# Mutations in an antibody Fv against an Ignavibacterium album nucleotidyltransferase

A glutamate on a helix of the Ignavibacterium album nucleotidyltransferase meets both chains of the antibody Fv studied here, amid hydrophobic and charged neighbours. All structures and mutational effects below are computed predictions, plausible but unconfirmed by measurement.

Target sequence: MKIDKEYILKFLRHNKNFLRKEFGVTEISLFGSFARGEETEDSDIDLFVDMPPDLHKLLSLIEFLENNLKRKIDIVRNREYLKQRLVRRIQEEKISA

Starting Fv: VH: EVQLQQSGPELVKPGASVKMSCKASGYTPISGFMHWVKQKPGQGLEWIGYINLNFDDTKYNEKFKGKATLTSDKSSSTAYMELSSLTSEDSAVYYCARRPLNDYWGQGTLVTVSA VL: DIVMTQSPATLSVTPGDRVSLSCRASQSLDLRLHWYRQKSHESPRLLIKYAFFLESGIPSRFSGSGSGSDFTLSINSVEPEDVGVYYCQNRTFRTNTFGSGTKLEIK

This is the structural model for those sequences.
């Protein structure tokens, strides 16, 4: 099964209430190679996420997404003290779910 | 709370097939993954595979391809496993288990293969 | 394939003892290591997720530690109800592997 940005965004949007209830996710956005349409078969899915600083919920969220999207998930949690270059790049290319 | 009820014990002959069931009840989960696990008497746990109750997506441990077949009935929230060409190595308790957010296990189905 | 080795195979203890059960993986799991207890004639029960996190209803005498490839489940004061076989598990979207098990007995 080929995974692209439309598939990923549709999945995230469909599950938005579940993600909020189970993991505390208030905003979730796709960035990186999938957002740019430059992904390969080995590309990780990069997500920028607003959620509480809760390691248990973060690991559970990652496992949930990996099981359903069948790709490694890299999460950047929106937080204070993120590097400014990283934040600017994410903001320029992200697609909100 | 999700509860998993498995079908009763089976006594079967070598070379036969057996089909067992696992019915999920209680709170209806958004994710419908059902896993199957084998445990031979006095031995450890061995993962067989999973089926997604909502989408008929399956995955098998390579060791069980051709031995186990996973199916489901979406309307009744029931998963099935069929074991074919039974030998004494298939004598075991078989568990169904629901995926990691709320790890629930059925009570197990004992399969005894005896001549 | 990931190999999960548990030690000791059997551990005989007296109530009140502190015990530690080891699980070693053939490659790094990061924190994707879970612990189960199976009592005689029962299905397994999840005790600890992601190396550290106690499941609801599990007594605080249970704890987990470790990361990477070396993990430990500890019981700080064993009770008779803790008898059973303890399994570690690694699971990903690609694999699902259980350890060999450690049997905990009361002397």
């Amino acid at each position: 099964m080929k995974i692209d940005k439309e598939y990923i965004l549709k999945f995230l949007r469909h599950n938005k209430n579940f993600l909020r209830k189970e993991f505390g996710v208030t905003e979730i956005s796709l960035f990186g190679s999938f957002a740019r349409g430059e992904e390969t078969e080995d590309s990780d899915i990069d997500l920028f996420v607003d959620m509480p600083p809760d390691l248990h919920k973060l690991l559970s969220l990652i496992e949930f997404l990996e099981n359903n999207l069948k790709r490694k998930i890299d999460i950047v949690r929106n937080r204070e003290y993120l590097k400014q270059r990283l934040v600017r790049r994410i903001q320029e290319e992200k697609i909100s779910a | 709370e999700v509860q998993l009820q498995q079908s009763g014990p089976e006594l079967v002959k070598p070379g036969a097939s057996v089909k067992m069931s696992c019915k999920a009840s209680g709170y209806t989960p958004i994710s419908g993954f059902m896993h199957w696990v084998k445990q031979k008497p006095g031995q450890g746990l061995e993962w067989i595979g999973y089926i997604n109750l909502n989408f008929d997506d399956t995955k098998y441990n390579e060791k069980f391809k051709g031995k186990a077949t996973l199916t489901s009935d979406k309307s009744s929230s029931t998963a099935y496993m069929e074991l074919s060409s039974l030998t004494s190595e298939d004598s075991a308790v078989y568990y169904c288990a629901r995926r990691p957010l709320n790890d629930y296990w059925g009570q197990g189905t004992l399969v005894t293969v005896s001549a | 394939d990931i190999v999960m080795t548990q030690s000791p195979a059997t551990l005989s203890v007296t109530p009140g003892d502190r015990v530690s059960l080891s699980c070693r993986a053939s490659q790094s799991l990061d924190l994707r290591l879970h612990w189960y207890r199976q009592k005689s004639h029962e299905s397994p029960r999840l005790l600890i997720k992601y190396a550290f996190f106690l499941e609801s209803g599990i007594p605080s005498r249970f704890s987990g530690s470790g990361s990477g490839s070396d993990f430990t489940l500890s019981i700080n004061s064993v009770e008779p109800e803790d008898v059973g076989v303890y399994y570690c598990q690694n699971r990903t979207f690609r694999t699902n592997t259980f350890g060999s098990g450690t049997k905990l007995e009361i002397k």

The prefixes H: and L: mark the antibody's heavy and light chains, each numbered sequentially, and unprefixed residues belong to the target. Initially the glutamate, Glu63, forms a salt bridge with L:Arg91 and a hydrogen bond with L:Tyr50, while H:Pro100 rests against it. Each variant is built on and compared with the current lead, at first the starting Fv.

## H:p.Ser31Leu + H:p.Phe33Leu + H:p.Pro100Asn

In CDR-H1, H:Ser31 grazes Phe64 and H:Phe33 grazes Asn67 and Asn68, while H:Pro100 in CDR-H3 contacts Glu63. The variant is predicted to be advantageous and becomes the current lead. H:Leu31 lies against Phe11 and Phe64, H:Leu33 meets Asn67, and H:Asn100 just reaches Phe64. Lys70 loses a hydrogen bond from H:Tyr50 but gains packing from H:Asp57. Better hydrophobic coverage may explain the gain, although no mutation is isolated.

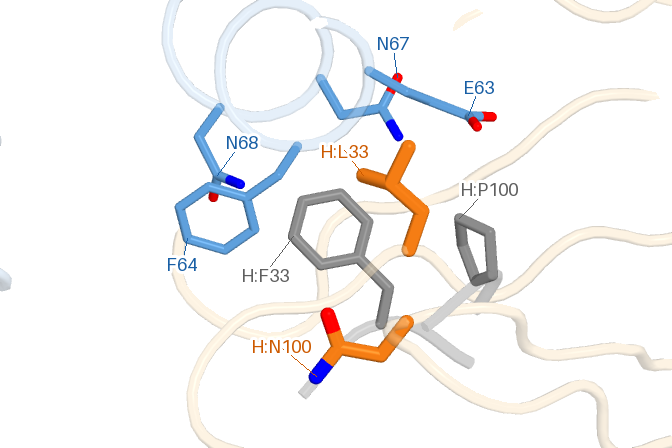
H:p.Phe33Leu and H:p.Pro100Asn beside Glu63, Phe64, Asn67 and Asn68, with old side chains gray, new ones orange and target residues blue. Each close-up shows one of several predicted models, with close polar atoms joined by dashes; the text counts only contacts that most of the models share.

## L:p.Arg32Phe + L:p.Tyr50Lys + L:p.Phe93Asp

L:Arg32 in CDR-L1 forms a salt bridge with Glu66. L:Tyr50 in CDR-L2 covers His56, Leu59 and Ser60 and hydrogen-bonds to Glu63 and the Leu59 backbone. L:Phe93 in CDR-L3 lies along Glu66, Lys70, Arg71 and Lys72. Replacing all three is predicted to be severely damaging. No reliable binding arrangement emerges, plausibly because a charge pair and both existing aromatic surfaces disappear together.

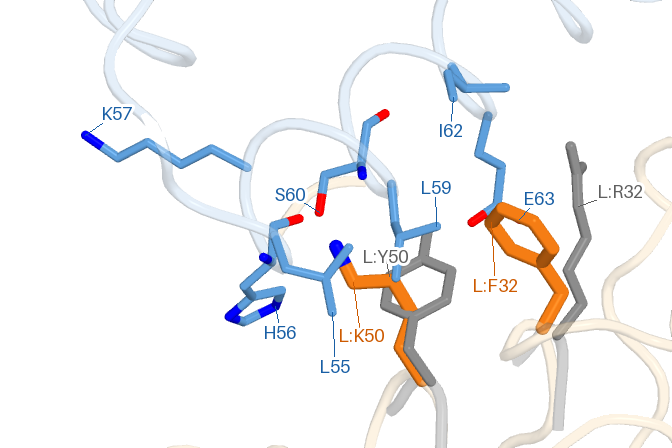
L:p.Tyr50Lys and L:p.Arg32Phe, overlaid on the earlier design's pose, near His56, Leu59, Ser60 and Glu63.

## H:p.Leu31Phe + H:p.Leu33Thr + L:p.Leu31Asn

H:Leu31 contacts Phe11 and Phe64, H:Leu33 contacts Asn67, and L:Leu31 in CDR-L1 contacts Leu59. This combination is predicted to be damaging. H:Phe31 additionally reaches Asn15, and contacts appear elsewhere, but H:Thr33 and L:Asn31 only skim the target. The packing lost with these polar replacements may outweigh the additions.

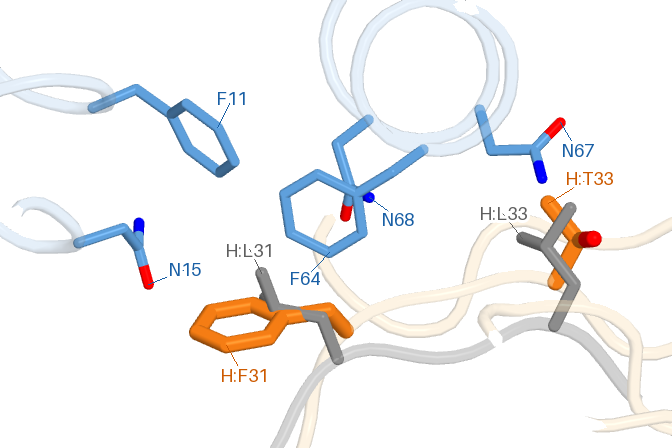
H:p.Leu31Phe and H:p.Leu33Thr with Phe11, Asn15, Phe64 and Asn67.

## H:p.Leu33Met + H:p.Phe55Val + L:p.Tyr50Phe

H:Leu33 sits against Asn67, H:Phe55 in CDR-H2 brushes Tyr7, and L:Tyr50 hydrogen-bonds to Leu59 and Glu63. The mutations are predicted to be tolerated, with essentially no change, and are not retained. L:Phe50 preserves the ring packing without the hydrogen bonds, H:Met33 makes only light contact, and H:Val55 loses touch. The ring at L:50 therefore seems more important than its hydroxyl.

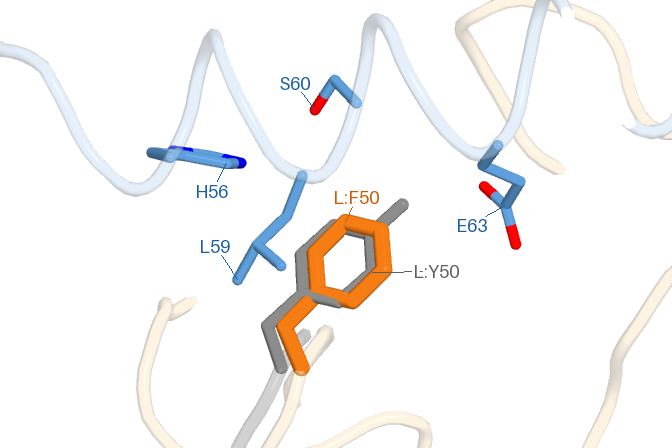
L:p.Tyr50Phe with His56, Leu59, Ser60 and Glu63.

## H:p.Asp56Gly + L:p.Phe93Trp

H:Asp56 in CDR-H2 has no stable partner on the target, whereas L:Phe93 spans Glu66 and Lys70 through Lys72. The predicted effect is damaging. L:Trp93 no longer reaches Lys72, and H:Asp57 stops packing against Lys70. The larger ring may fit less well, or glycine may loosen its loop.

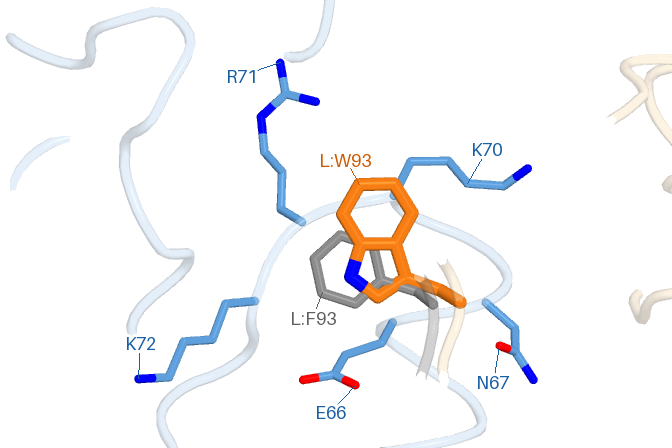
L:p.Phe93Trp with Glu66, Lys70, Arg71 and Lys72.

## H:p.Tyr50Phe + H:p.Arg99Ile + L:p.Thr92Asn

H:Tyr50 in CDR-H2, H:Arg99 in CDR-H3 and L:Thr92 in CDR-L3 all lack persistent target contacts in the current lead. Their replacement is predicted to be advantageous, and all three mutations are carried forward. The only new contact is a faint one between L:Asn92 and Asn67, so the contacts do not explain the improvement.

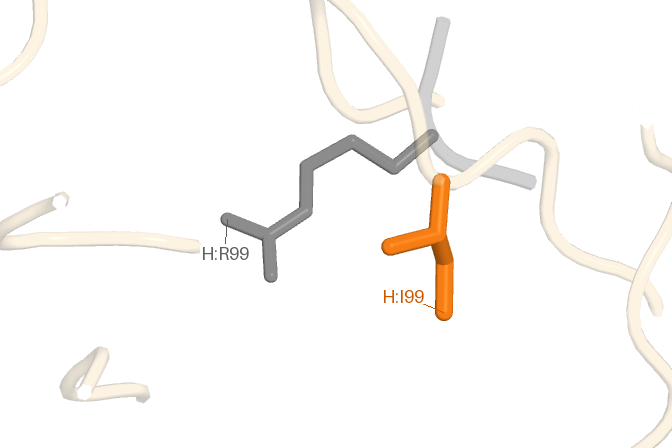
H:p.Arg99Ile, with no target residue near enough to be drawn.

## L:p.Tyr50Leu + L:p.Arg91Tyr

L:Tyr50 and the CDR-L3 residue L:Arg91 converge on Glu63, through a hydrogen bond and a salt bridge respectively. The variant is predicted to be strongly damaging and cannot be placed on the target with confidence. Leucine lacks the flat ring and tyrosine the positive charge, which probably leaves this part of the helix poorly matched.

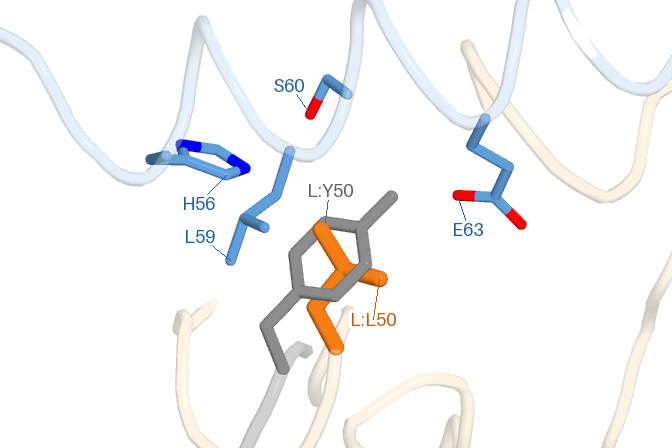
L:p.Tyr50Leu with His56, Leu59, Ser60 and Glu63.

## L:p.Tyr50Phe + L:p.Arg91Asn

The same partners of Glu63 now become phenylalanine and asparagine. This pair is predicted to be damaging. L:Phe50 keeps its packing, L:Asn91 hydrogen-bonds to Glu63, and L:Arg32 gains a salt bridge to that glutamate. Because L:p.Tyr50Phe appears earlier in a tolerated variant, the loss of L:Arg91 is the likelier cause, with the substitute interactions apparently compensating only in part.

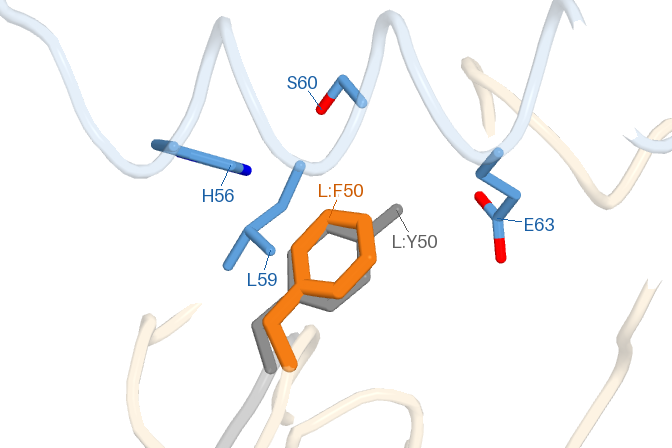
L:p.Tyr50Phe beside His56, Leu59, Ser60 and Glu63.

## H:p.Asn100Ala + H:p.Asn102Pro + L:p.Phe93Trp

In CDR-H3, H:Asn100 lightly touches Phe64 and Asn67, and H:Asn102 makes no lasting contact. L:Phe93 rests on Glu66, Lys70 and Arg71. Together the mutations are predicted to be damaging. H:Ala100 meets Glu63 and L:Trp93 adds Lys72, so the contacts offer no clear explanation, though proline might constrain the loop unfavourably.

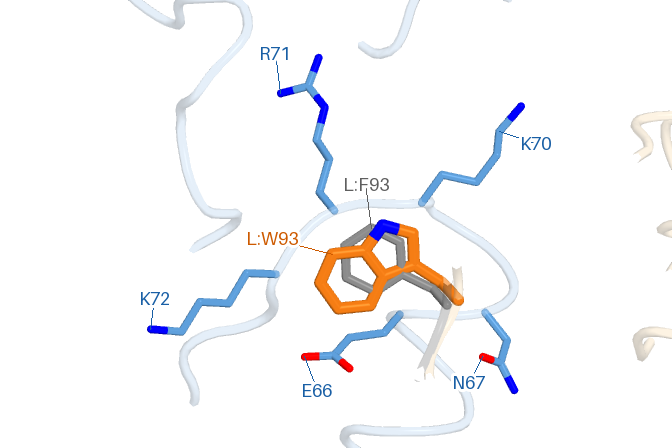
L:p.Phe93Trp beside Glu66, Lys70, Arg71 and Lys72.

## H:p.Asn100Phe + L:p.Phe53Ile + L:p.Arg91His

H:Asn100 skims Phe64 and Asn67, L:Phe53 in CDR-L2 covers Leu55 and His56, and L:Arg91 pairs with Glu63. A severely damaging effect is predicted. H:Phe100 lies against Ser60, Glu63 and Phe64, but L:Ile53 misses Leu55, L:Tyr50 loses Ser60, and L:His91 offers a hydrogen bond in place of the salt bridge. Added packing seems unable to offset these losses.

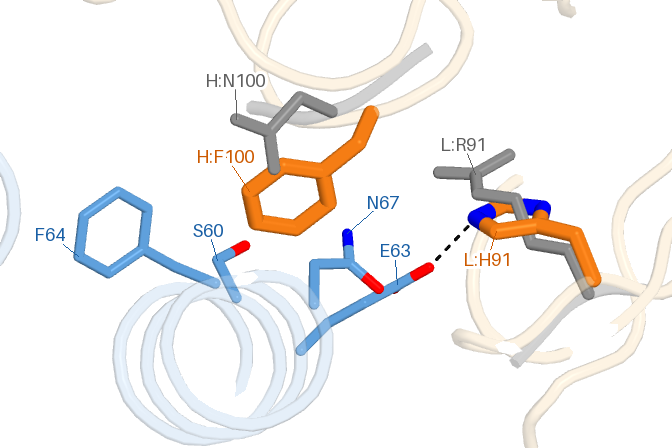
H:p.Asn100Phe and L:p.Arg91His with Ser60, Glu63, Phe64 and Asn67.

## H:p.Leu101Phe + L:p.Arg32Ile + L:p.Phe93Val

H:Leu101 in CDR-H3 nestles among Phe18, Glu22, Phe23 and Phe64. L:Arg32 and L:Phe93 both engage Glu66, the latter also Lys70 and Arg71. The variant is predicted to be highly damaging. H:Phe101 retains only Phe18 and Phe23, and neither L:Ile32 nor L:Val93 keeps a stable contact. These short aliphatic side chains probably lack the reach, and at L:32 the charge, that suits the Glu66 region.

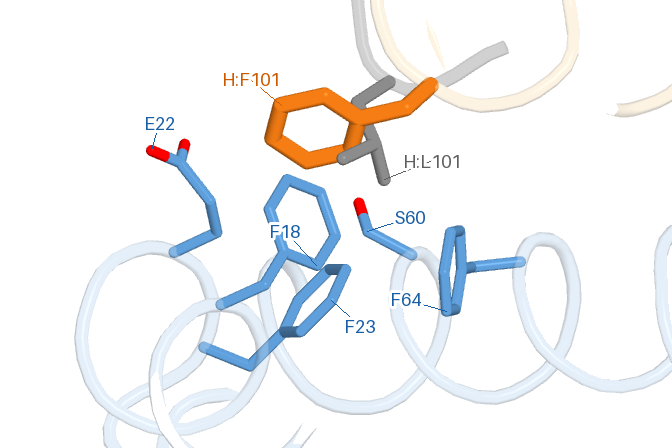
H:p.Leu101Phe with Phe18, Glu22, Phe23 and Phe64.

## H:p.Leu101Tyr + L:p.Arg91Ile + L:p.Phe93Gly

H:Leu101 occupies the patch around Phe18, L:Arg91 balances Glu63, and L:Phe93 covers Glu66, Lys70 and Arg71. These substitutions are predicted to be severely damaging, and no dependable pose results. Removing both a salt bridge and a ring from CDR-L3 is a likely cause, leaving the tyrosine's own effect unknown.

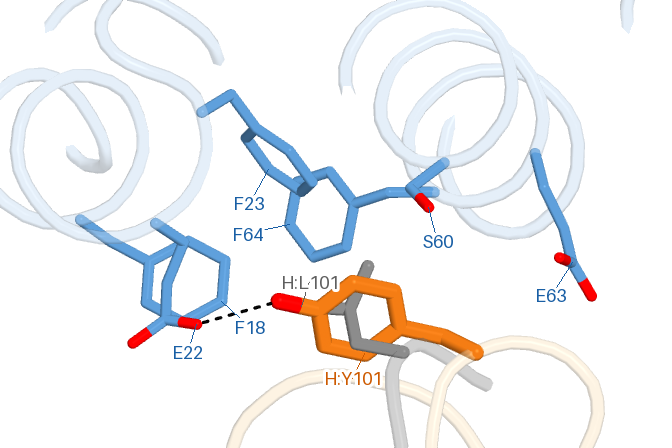
H:p.Leu101Tyr with Phe18, Glu22, Phe23 and Phe64.

## H:p.Asn100Val + H:p.Leu101His

H:Asn100 has only glancing contact with Phe64 and Asn67, while H:Leu101 touches Phe18, Glu22, Phe23 and Phe64. The pair is predicted to be advantageous, and the variant becomes the current lead. H:Val100 takes over Phe64, and H:His101 keeps the rest of the patch. In CDR-H2, H:Asn52 now hydrogen-bonds to the Asn67 backbone and H:Asn54 to Asn68. Valine plausibly supplies compact nonpolar packing, while histidine's polar ring may suit an aromatic patch bordered by glutamate.

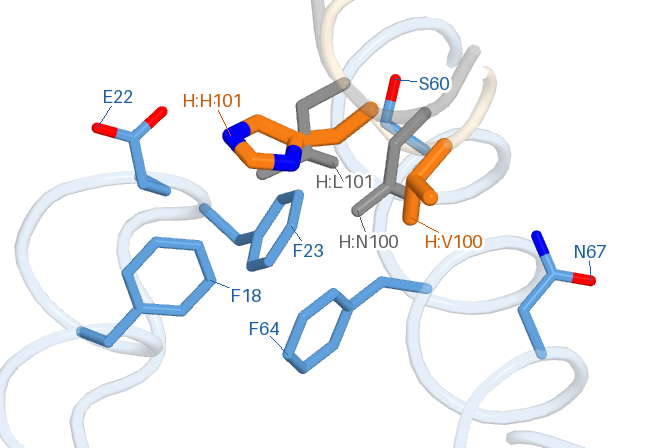
H:p.Leu101His and H:p.Asn100Val with Phe18, Glu22, Phe23 and Phe64.

## H:p.Gly32Phe + H:p.Asn52Leu + L:p.Phe93Trp

H:Gly32 in CDR-H1 grazes Asn68, H:Asn52 bonds to the Asn67 backbone, and L:Phe93 spans Glu66 and Lys70 through Lys72. The outcome is predicted to be strongly damaging. H:Phe32 finds no partner, H:Leu52 merely brushes Lys70, and L:Trp93 trades Lys72 for Asn67. H:Asn54, H:Phe55 and H:His101 also lose Asn68, Tyr7 and Phe18 respectively, suggesting a wider disturbance of the heavy-chain loops.

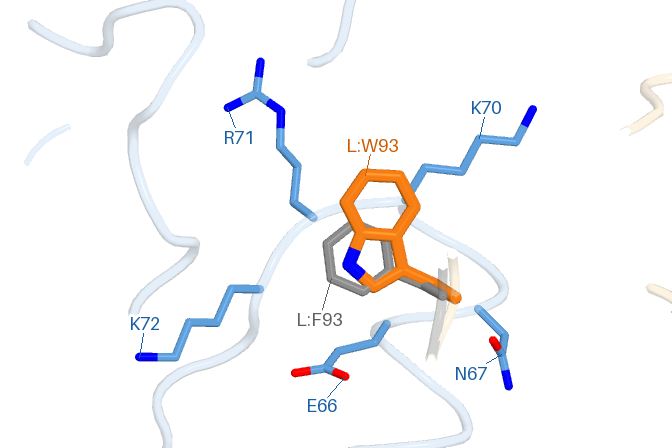
L:p.Phe93Trp with Glu66, Asn67, Lys70 and Arg71.

## H:p.Pro29Phe + H:p.Phe55Asn + L:p.Phe93Trp

H:Pro29 in CDR-H1 has no regular target contact, H:Phe55 leans on Tyr7, and L:Phe93 reaches from Glu66 to Lys72. This set is predicted to be damaging. Neither new heavy-chain residue engages the target, and L:Trp93 misses Lys72. The hydrogen bonds to Asn67 and Asn68 and the contact of H:His101 with Phe18 also vanish, which may account for the decline.

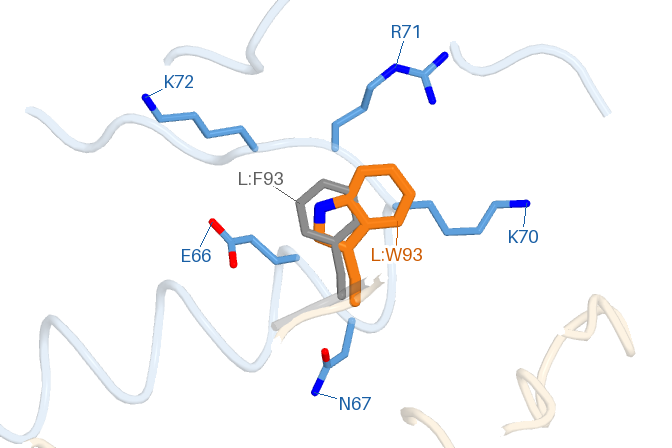
L:p.Phe93Trp near Glu66, Lys70, Arg71 and Lys72.

## H:p.Val100Tyr + L:p.Tyr50Gly + L:p.Asn92Asp

H:Val100 contacts Phe64, L:Tyr50 lies along the helix from His56 to Glu63, and L:Asn92 brushes Asn67. The variant is predicted to be highly damaging. H:Tyr100, L:Gly50 and L:Asp92 only graze Glu63, Leu59 and Asn67 respectively. A new hydrogen bond from L:Glu55 to His56 apparently cannot replace the packing of the former tyrosine and valine.

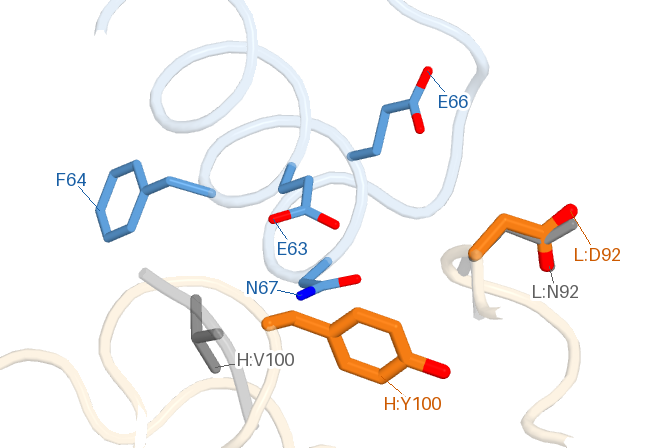
H:p.Val100Tyr and L:p.Asn92Asp with Glu63, Phe64, Glu66 and Asn67.

## H:p.Asn54Met + L:p.Tyr50Phe + L:p.Phe93Leu

H:Asn54 hydrogen-bonds to Asn68 and L:Tyr50 to Leu59 and Glu63, while L:Phe93 covers Glu66 and Lys70 through Lys72. The predicted effect is severely damaging, and the pose shifts. H:Met54 meets His14, L:Phe50 keeps its packing, and L:Leu93 retains only Arg71. Lost CDR-H2 hydrogen bonds, reduced CDR-L3 packing and the approach of L:Arg94 to the similarly charged Lys70 may all contribute.

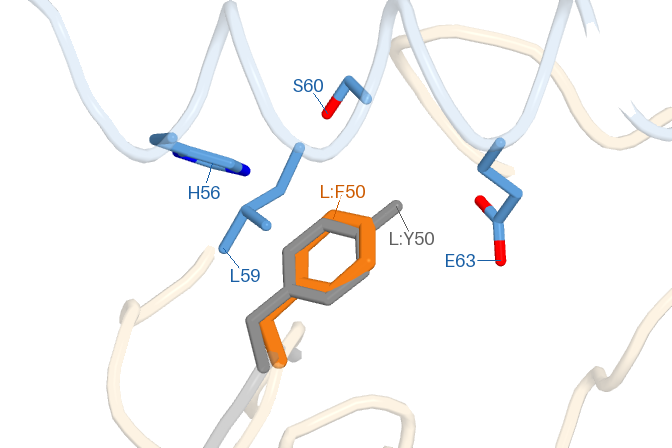
L:p.Tyr50Phe near His56, Leu59, Ser60 and Glu63.

## H:p.Asn52Leu + L:p.Phe93Trp

H:Asn52 bonds to the Asn67 backbone, and L:Phe93 rests on Glu66 and Lys70 through Lys72. The pair is predicted to be strongly damaging, even with H:Gly32 intact. H:Leu52 skims Asn67 and Lys70, L:Trp93 exchanges Lys72 for Asn67, and H:Asn54 loses its bond to Asn68. Tryptophan variants that keep H:Asn52 decline less, suggesting that leucine's lack of a hydrogen-bonding side chain adds to the cost.

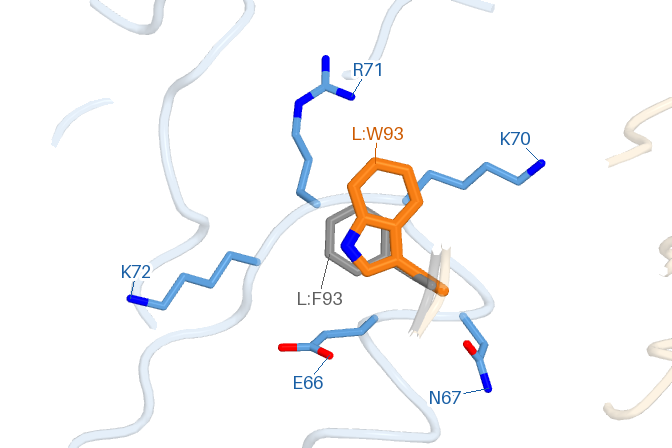
L:p.Phe93Trp beside Glu66, Asn67, Lys70 and Arg71.

## The resulting design and the preferences of the site

The best design overall carries H:p.Ser31Leu + H:p.Phe33Leu + H:p.Tyr50Phe + H:p.Arg99Ile + H:p.Pro100Val + H:p.Leu101His + L:p.Thr92Asn. Relative to the start, this combination is predicted to be strongly advantageous, and its interface is modelled with confidence.

Final Fv: VH: EVQLQQSGPELVKPGASVKMSCKASGYTPILGLMHWVKQKPGQGLEWIGFINLNFDDTKYNEKFKGKATLTSDKSSSTAYMELSSLTSEDSAVYYCARIVHNDYWGQGTLVTVSA VL: DIVMTQSPATLSVTPGDRVSLSCRASQSLDLRLHWYRQKSHESPRLLIKYAFFLESGIPSRFSGSGSGSDFTLSINSVEPEDVGVYYCQNRNFRTNTFGSGTKLEIK

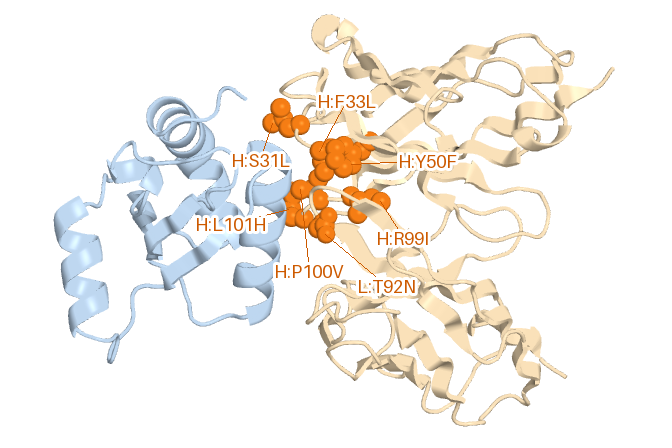
The whole final complex, with the target pale blue, the binder pale orange and side chains that differ from the start as orange spheres.

The predictions favour a light chain that meets the acidic helix with arginines, L:Arg91 at Glu63 and L:Arg32 at Glu66. Around them they favour aromatic rings: L:Tyr50 along Leu59, where the hydroxyl appears dispensable, L:Phe53 over Leu55 and His56, and L:Phe93 across Glu66 and the basic loop. On the heavy chain, they favour leucines at H:31 and H:33, a compact hydrophobic residue at H:100 against Phe64, and histidine at H:101 by Phe18, Glu22 and Phe23. H:Asn52 and H:Asn54 supply hydrogen bonds to Asn67 and Asn68, and H:Phe55 covers Tyr7.

The predictions disfavour removing either arginine, losing the ring at L:50, placing large aromatics at H:100, or making H:52 or H:54 hydrophobic. Every variant replacing L:Phe93, whether with a larger or a smaller residue, also fares worse. Because the mutations always come in groups, each preference remains an inference from combinations.